Designing a minibinder against KhpA

The target is the bacterial RNA-binding protein KhpA.

Target sequence: MSTKALLEYLVSQLVDNPDEVEVTEFESKKQDTILELRVAEADTGKVIGKGGRIAQALRTVVKAAALKNGERVSVEIV

Starting binder sequence: MRIAKKIIKKLFEKSKKKLKKNPDMYELAKEILEQAKKEDSNITLVLIFAALFVFLNTVGALTLKEAKKYLKKAFSKKEQKFALKTINKLLAL

A model of the two together, with the target as the first chain:
């Protein structure tokens, strides 16, 4: 399982429109991996959460997984 | 006060010496503790617990069996299932 698949799973549990969840993986020359997260517009608030706290928690889980595997990963919510 | 926050703090403090042997994990674990202090949502606390568990398990400070015990104390059955699925995915990496 990948950090991409982990993020897809976590976000699908938080939104009303799980079929609209898309995670696209990019490699950066200076960063190892960027995970771009897209959700239905109506679900944006559910992923960000009050004060950005859900987005921060998602980033924390993904950072923990990436650190365990010796990767550097960032999550971008678009 | 939420039981989940108390458990997260307790686990961090008990594991602090082992975590300090990996500075990157220690810094993220400190961020986790600060996030937990601010949280009002059980969903967010579940995610934070799962992240902390990964670090504690990696340094040998907490087993999955022990984590299940804490999850039962802190969270509903639905939240426990979500936490365990998240943890199992993290362990499979």
């Amino acid at each position: 399982m990948s950090t991409k698949a982990l993020l897809e799973y976590l976000v699908s549990q938080l939104v009303d429109n799980p079929d609209e969840v898309e995670v696209t993986e990019f490699e950066s020359k200076k960063q190892d991996t960027i995970l771009e997260l897209r959700v239905a517009e109506a679900d944006t608030g559910k992923v960000i959460g009050k004060g950005g706290r859900i987005a921060q928690a998602l980033r924390t889980v993904v950072k923990a997984a990436a650190l365990k595997n010796g990767e550097r990963v960032s999550v971008e919510i678009v | 006060m939420r039981i989940a926050k108390k458990i997260i703090k307790k686990l961090f403090e008990k594991s602090k010496k082992k975590l300090k042997k990996n500075p990157d994990m220690y810094e993220l674990a400190k961020e986790i503790l600060e996030q937990a202090k601010k949280e009002d949502s059980n969903i967010t606390l579940v995610l934070i617990f799962a992240a902390l568990f990964v670090f504690l398990n990696t340094v040998g400070a907490l087993t999955l069996k022990e984590a299940k015990k804490y999850l039962k104390k802190a969270f509903s059955k639905k939240e426990q299932k979500f936490a365990l699925k998240t943890i199992n995915k993290l362990l499979a990496l």

All structures and effects on binding here are computed from a model's assessment of the interface, not measured.

Q: The first trial takes the starting binder as the parent sequence, meaning the best design so far. Its Gln35, in helix 2, rests against target Gln56 and hydrogen-bonds to target Thr60. What does p.Gln35Lys do?

A: Predicted affinity falls, so the mutation is dropped. Lysine only grazes both residues and loses the hydrogen bond, suggesting that the neutral amide suits this spot better.

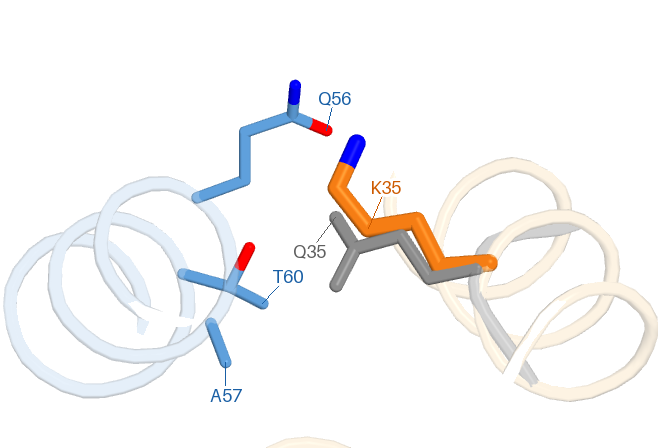
Mutation p.Gln35Lys, with the old side chain gray, the new one orange, and target Gln56, Ala57 and Thr60 blue. The close-ups each come from a single predicted structure, whose polar contacts are dashed; the text goes by what most predictions agree on, which may be fewer bonds.

Q: In binder helix 5, Lys85 lies against target Tyr9, and Leu90 against target Leu6, Val61 and Ala65. How does p.Lys85Arg + p.Leu90Glu fare?

A: The pair is computed to be highly unfavorable and is discarded. The model cannot place the binder reliably. A charged glutamate among nonpolar side chains is the likely cause, though neither mutation is tested alone.

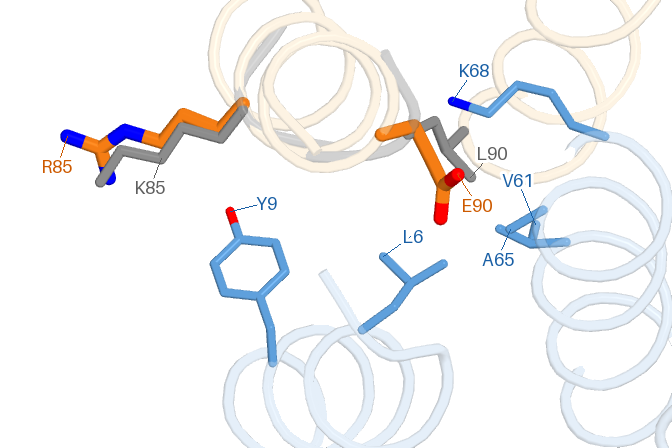
Mutations p.Lys85Arg + p.Leu90Glu with target Leu6, Tyr9, Val61, Ala65 and Lys68.

Q: Binder Ala51, in helix 3, touches target Thr60 and Val61. What follows from p.Ala51Lys?

A: Predicted affinity falls sharply, and alanine stays. No dependable binding arrangement emerges, probably because a space that fits a methyl group cannot take a long, charged side chain.

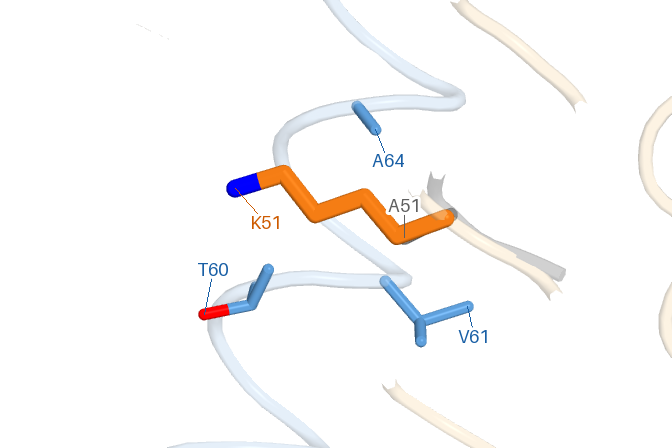
Mutation p.Ala51Lys with target Thr60, Val61 and Ala64.

Q: Binder Lys38, in helix 2, only brushes target Arg53, as binder Thr58, in helix 3, does target Lys68. What about p.Lys38Trp + p.Thr58Lys?

A: Predicted affinity is about the same, and the parent sequence stands. Although binder Leu28 gains contact with target Ala64, both new side chains remain marginal, apparently too peripheral to matter much.

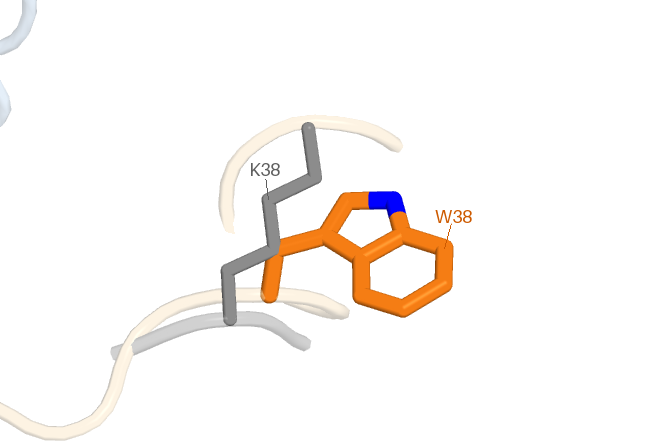
Mutation p.Lys38Trp, with no target residue near enough to draw.

Q: Binder Ala51 meets target Thr60 and Val61, while binder Lys89, in helix 5, meets target Met1 and Tyr9. What does p.Ala51Glu + p.Lys89Ile do?

A: By the model, this variant is far less likely to bind, and it is set aside. Its placement is uncertain. The earlier lysine result suggests that position 51 tolerates bulk or charge poorly, but Ile89 may contribute too.

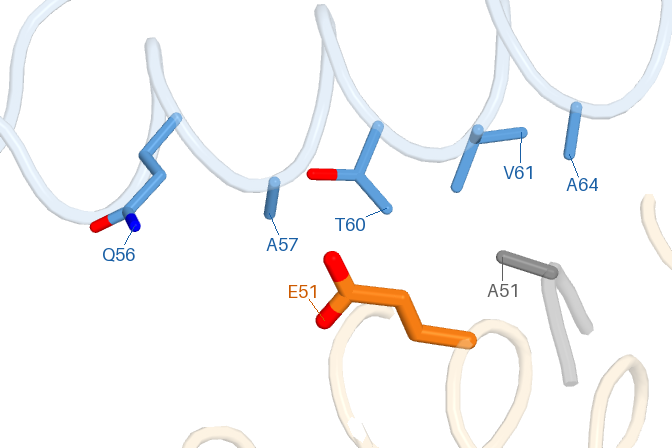
Mutation p.Ala51Glu with target Gln56, Ala57, Thr60, Val61 and Ala64.

Q: Binder Leu90 sits among target Leu6, Val61 and Ala65. What happens with p.Leu90Trp?

A: Predicted affinity is much lower, so the parent sequence is retained. The model finds no convincing complex. Tryptophan is hydrophobic, but its rigid double ring is probably too large for this patch.

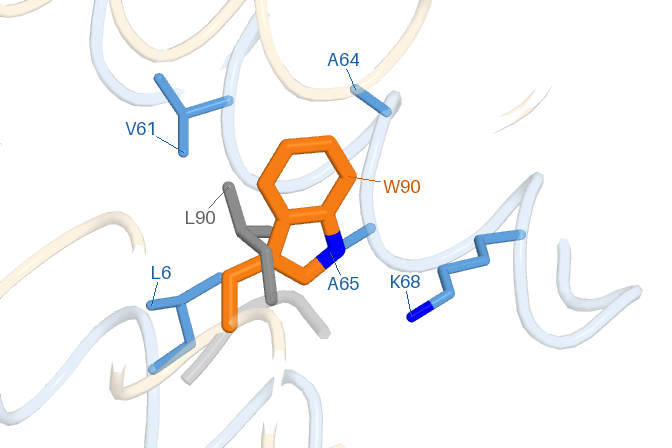
Mutation p.Leu90Trp with target Leu6, Val61, Ala64, Ala65 and Lys68.

Q: Binder Asp24, in helix 2, leans on target Leu67. How does p.Asp24Phe compare?

A: It is predicted to destabilize the complex and is not kept. Phenylalanine still touches target Leu67, but binder Met25 no longer does. The ring may simply displace a neighbor instead of adding useful packing.

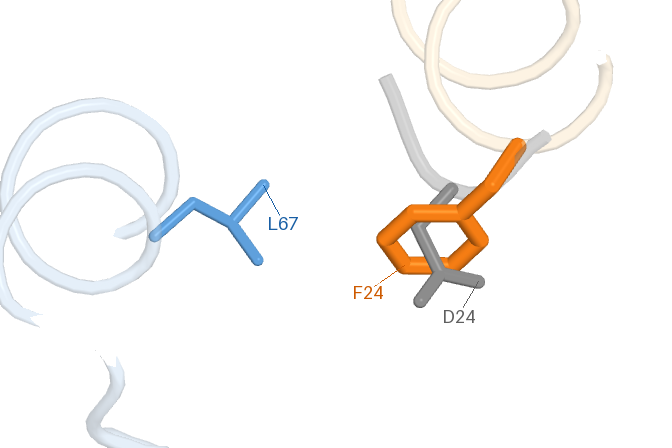
Mutation p.Asp24Phe with target Leu67.

Q: Binder Ile48, in helix 3, has no consistent target contact. The binder's terminal Leu93 touches target Met1, Ser2 and Ala65, with a backbone hydrogen bond to target Lys68. What comes of p.Ile48Leu + p.Leu93Ile?

A: Predicted affinity rises greatly, and both mutations enter the parent sequence. Leu48 reaches target Ala57 and Thr60. Ile93 touches target Met1, Thr3 and Leu6, and its backbone bonds to target Asn69. Elsewhere, binder Lys38 and Leu91 gain backbone hydrogen bonds to target Arg53 and Lys68, respectively, and binder Leu28 reaches target Ala64. Binder Met25 loosens from target Leu67, and binder Ala51 from target Thr60. Moving a side chain's branch point plausibly improves fit without adding bulk, but the credit cannot be divided between the two.

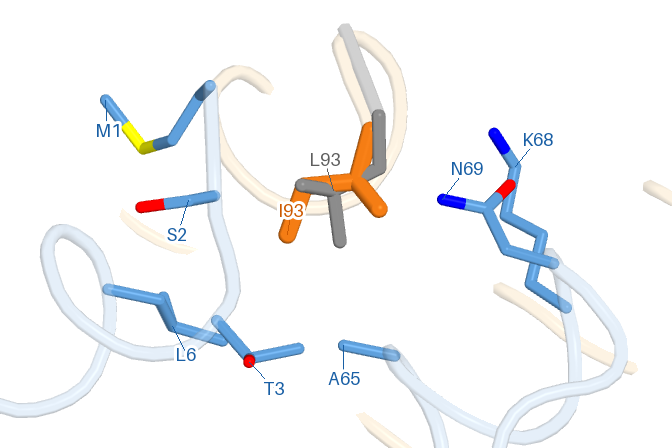
Mutation p.Leu93Ile with target Met1, Ser2, Thr3, Leu6, Ala65, Lys68 and Asn69.

Q: Binder Leu47, in helix 3, nestles against target Leu10, Ala57 and Val61. What is the effect of p.Leu47Gln?

A: The mutation is computed to be unfavorable, and leucine stays. The binder docks differently, with the Gln47 backbone hydrogen-bonded to target Tyr9. A polar amide presumably suits the original nonpolar patch poorly.

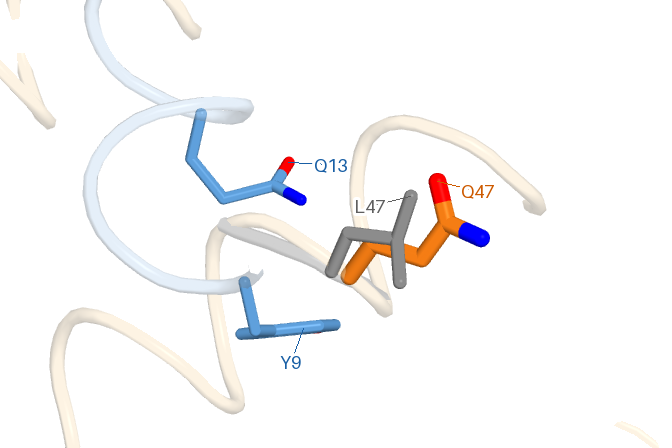
Mutation p.Leu47Gln with target Tyr9 and Gln13, the old binder overlaid on the new pose.

Q: In binder helix 2, Leu28 touches target Lys63 and Ala64, while Gln35 engages target Gln56 and Thr60. What does p.Leu28Ala + p.Gln35His do?

A: Predicted affinity is lower, and neither is kept. Ala28 scarcely reaches target Lys63 and Leu67. His35 touches target Arg53, Gln56 and Ala57, bonding to the Arg53 backbone instead of Thr60. Binder Lys38 and Ile93 lose their backbone bonds to the target. Reduced packing or rearranged hydrogen bonds could be responsible.

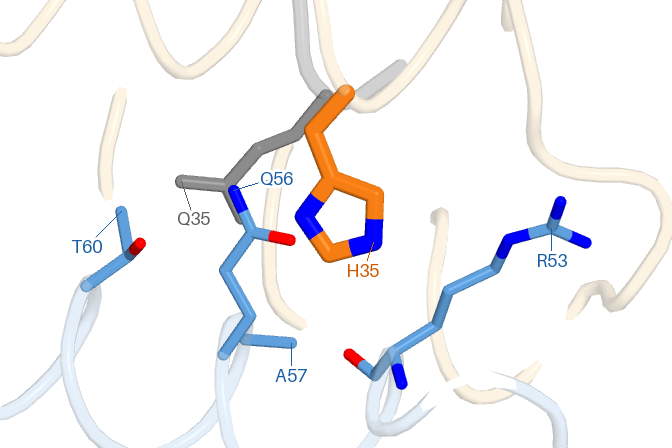
Mutation p.Gln35His with target Arg53, Gln56, Ala57 and Thr60.

Q: Binder Met25, in helix 2, now only skims target Leu67. How does p.Met25Lys fare?

A: It is computed to be roughly neutral, and methionine stays. Lysine makes equally little contact, consistent with a position at the rim. A salt bridge appears between binder Glu39 and target Arg53 without evident benefit.

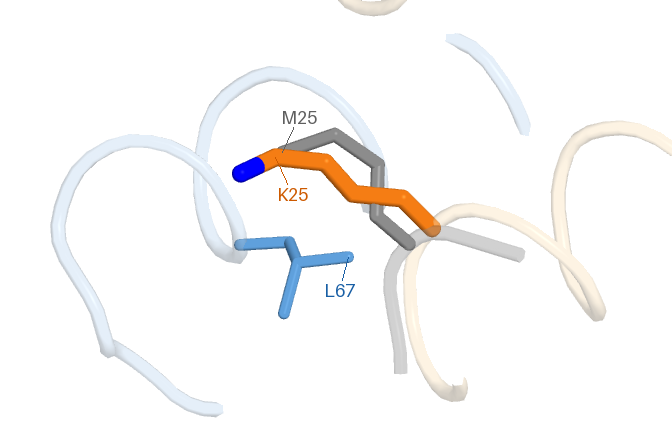
Mutation p.Met25Lys with target Leu67.

Q: Binder Ile32, in helix 2, rests on target Thr60. What happens with p.Ile32Asn?

A: Predicted affinity falls, leaving the parent sequence unchanged. Asparagine still touches target Thr60, while nearby contacts reshuffle and binder Lys38 loses its bond to target Arg53. Isoleucine may cover the threonine's methyl group better than a polar amide can.

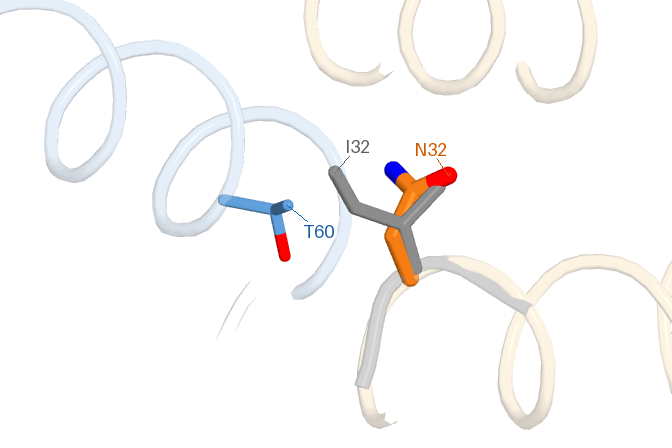
Mutation p.Ile32Asn with target Thr60.

Q: Binder Phe55, in helix 3, lies against target Ala64 and Leu67. What follows from p.Phe55Val?

A: Predicted affinity is higher, and Val55 joins the parent sequence. Valine itself hardly reaches target Ala64, but binder Met25 and Leu28 now contact target Leu67, and binder Ala51 regains target Thr60. Binder Lys38 loses its backbone bond to target Arg53. Removing the ring may let its neighbors settle closer.

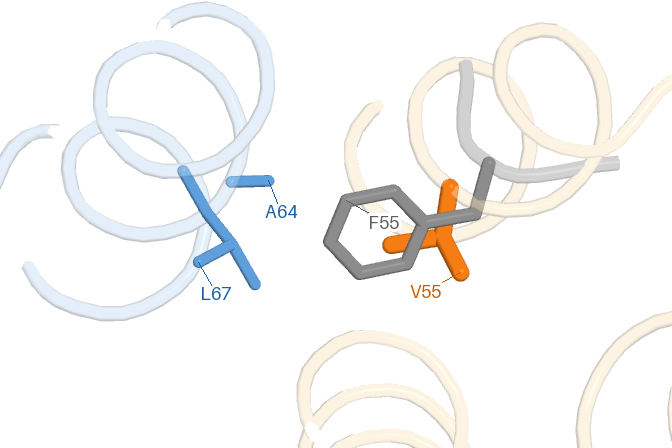
Mutation p.Phe55Val with target Ala64 and Leu67.

Q: Binder Glu39, in a loop, touches target Arg53. What does p.Glu39Asp change?

A: Predicted affinity holds about level, so glutamate stays. The shorter aspartate nearly loses touch with target Arg53, while binder Ile43 picks up target Ile54. Either the loop contact matters little or the changes offset each other.

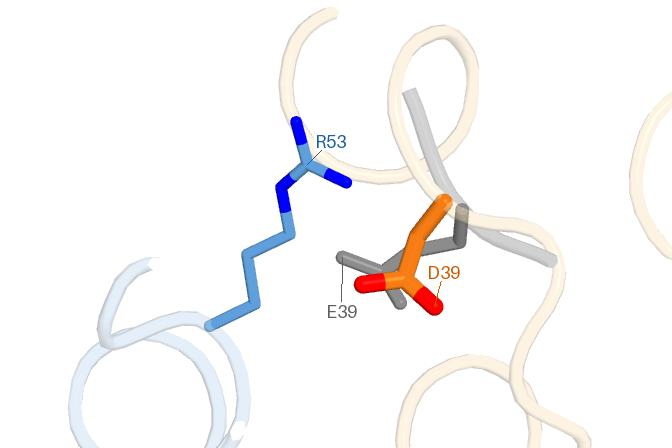
Mutation p.Glu39Asp with target Arg53.

Q: Binder Leu28 now meets target Lys63, Ala64 and Leu67. Binder Ile93 meets target Met1, Ser2, Thr3 and Leu6, and bonds through its backbone to target Asn69. What about p.Leu28Val + p.Ile93Tyr?

A: The model rates this variant less likely to bind, and it is dropped. Val28 retains only target Lys63. Tyr93 exchanges target Leu6 for packing against target Ala65 and Asn69 and adds a hydrogen bond to target Glu71. Binder Leu47 also loses target Leu10. Lost nonpolar contact may outweigh the additions, though either mutation could be responsible.

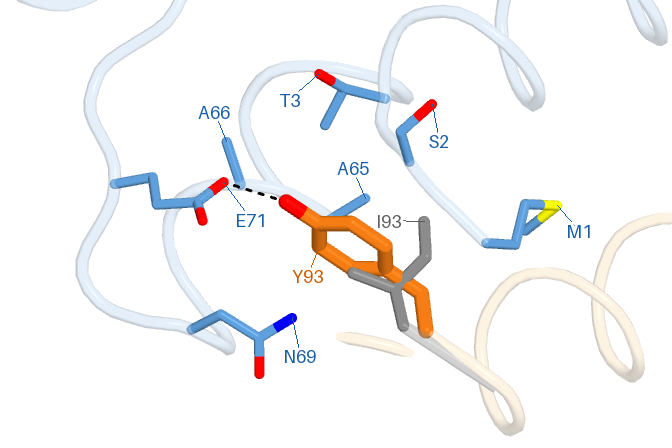
Mutation p.Ile93Tyr with target Met1, Ser2, Thr3, Ala65, Ala66, Asn69 and Glu71.

Q: Binder Leu28 contacts target Lys63, Ala64 and Leu67, and binder Leu47 spans target Leu10, Ala57, Leu58 and Val61. How does p.Leu28Tyr + p.Leu47Val compare?

A: The pair is predicted to destabilize the complex strongly and is discarded. Tyr28 loses target Ala64, and Val47 loses target Leu10 and Leu58. The salt bridge from binder Glu31 to target Lys63 is among the other losses. Valine may be too short and tyrosine may crowd its neighbors, but the trial cannot separate these effects.

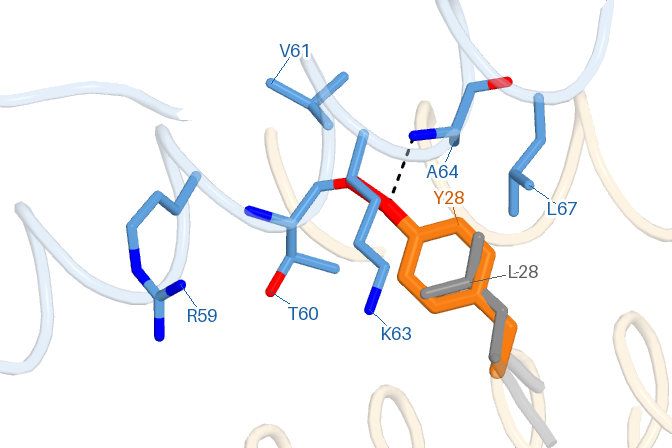
Mutation p.Leu28Tyr with target Arg59, Thr60, Val61, Lys63, Ala64 and Leu67.

Q: Binder Leu90 touches target Leu6, Val61 and Ala65, and its backbone now bonds to target Lys68. What is the effect of p.Leu90Met?

A: It is computed to be favorable and enters the parent sequence. Methionine keeps those nonpolar partners and adds target Ala64, although binder positions 90 and 91 lose their backbone bonds to target Lys68. Binder Asp24 gains a salt bridge with target Arg72, and binder Ala92 reaches target Met1. A flexible, unbranched chain probably follows this surface better than leucine or bulky tryptophan.

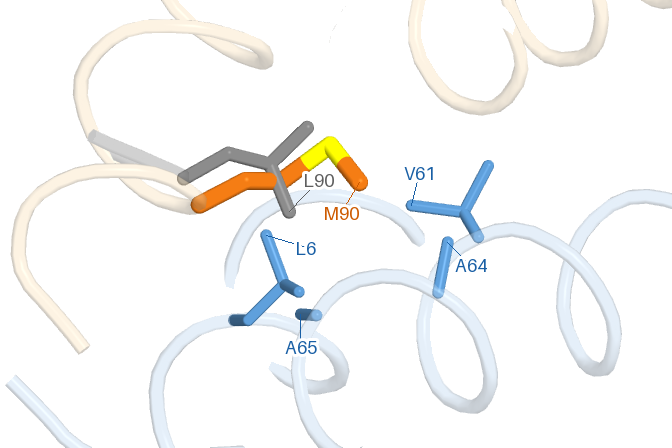
Mutation p.Leu90Met with target Leu6, Val61, Ala64 and Ala65.

Q: Binder Leu28 still lies against target Lys63, Ala64 and Leu67. What does p.Leu28Glu do?

A: Predicted affinity is essentially unchanged, and leucine stays. Glutamate loses target Ala64 but keeps the other two partners and forms a salt bridge with target Lys63. Binder Thr44 gains target Ile54 and Ala57, while binder Asp24 loses target Leu67 and Arg72. Gains and losses seem to balance.

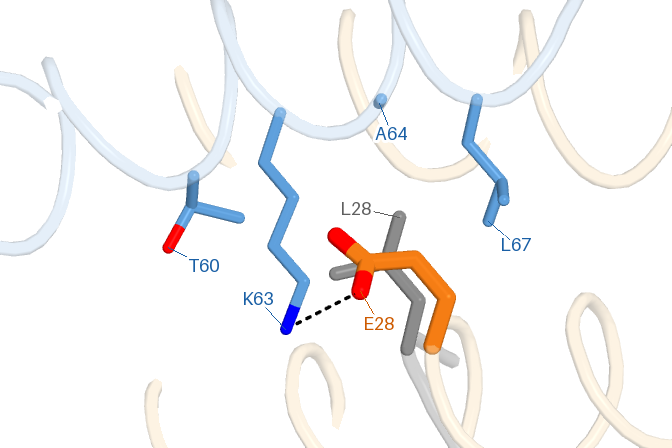
Mutation p.Leu28Glu with target Thr60, Lys63, Ala64 and Leu67.

The best design in the series carries p.Ile48Leu + p.Phe55Val + p.Leu90Met + p.Leu93Ile. Its predicted affinity is far higher than the starting binder's, and its interface is modelled with confidence.

Final binder sequence: MRIAKKIIKKLFEKSKKKLKKNPDMYELAKEILEQAKKEDSNITLVLLFAALFVVLNTVGALTLKEAKKYLKKAFSKKEQKFALKTINKMLAI

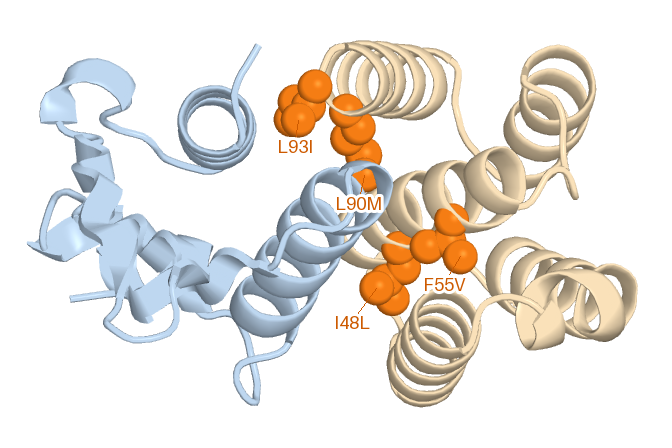
The whole final complex, with the target pale blue, the binder pale orange, and side chains that differ from the start as orange spheres.

Against KhpA, the predictions favor closely fitted nonpolar side chains over the helical surface around target Leu6, Leu10, Ala57, Val61, Ala64 and Ala65. On the binder, that means leucine at 47, a small alanine at 51 and a flexible methionine at 90. Leu48 and Ile93 are favored as a pair, and valine is preferred to phenylalanine at 55. Binder Phe82 and Thr86 cover target Leu10, but no alternatives are tested there.

Along binder helix 2, the predictions favor Ile32 and the hydrogen-bonding Gln35 against target Thr60, and aspartate over phenylalanine at 24. Position 28 accepts leucine or a glutamate that pairs with target Lys63. Binder positions 25, 38, 39 and 58 tolerate the substitutions tried.

The predictions argue against long, charged side chains at binder position 51, tryptophan and probably negative charge at 90, polar amides at 32 and 47, and lysine at 35. On this modelled surface, matching shape appears to count for more than adding hydrophobic bulk.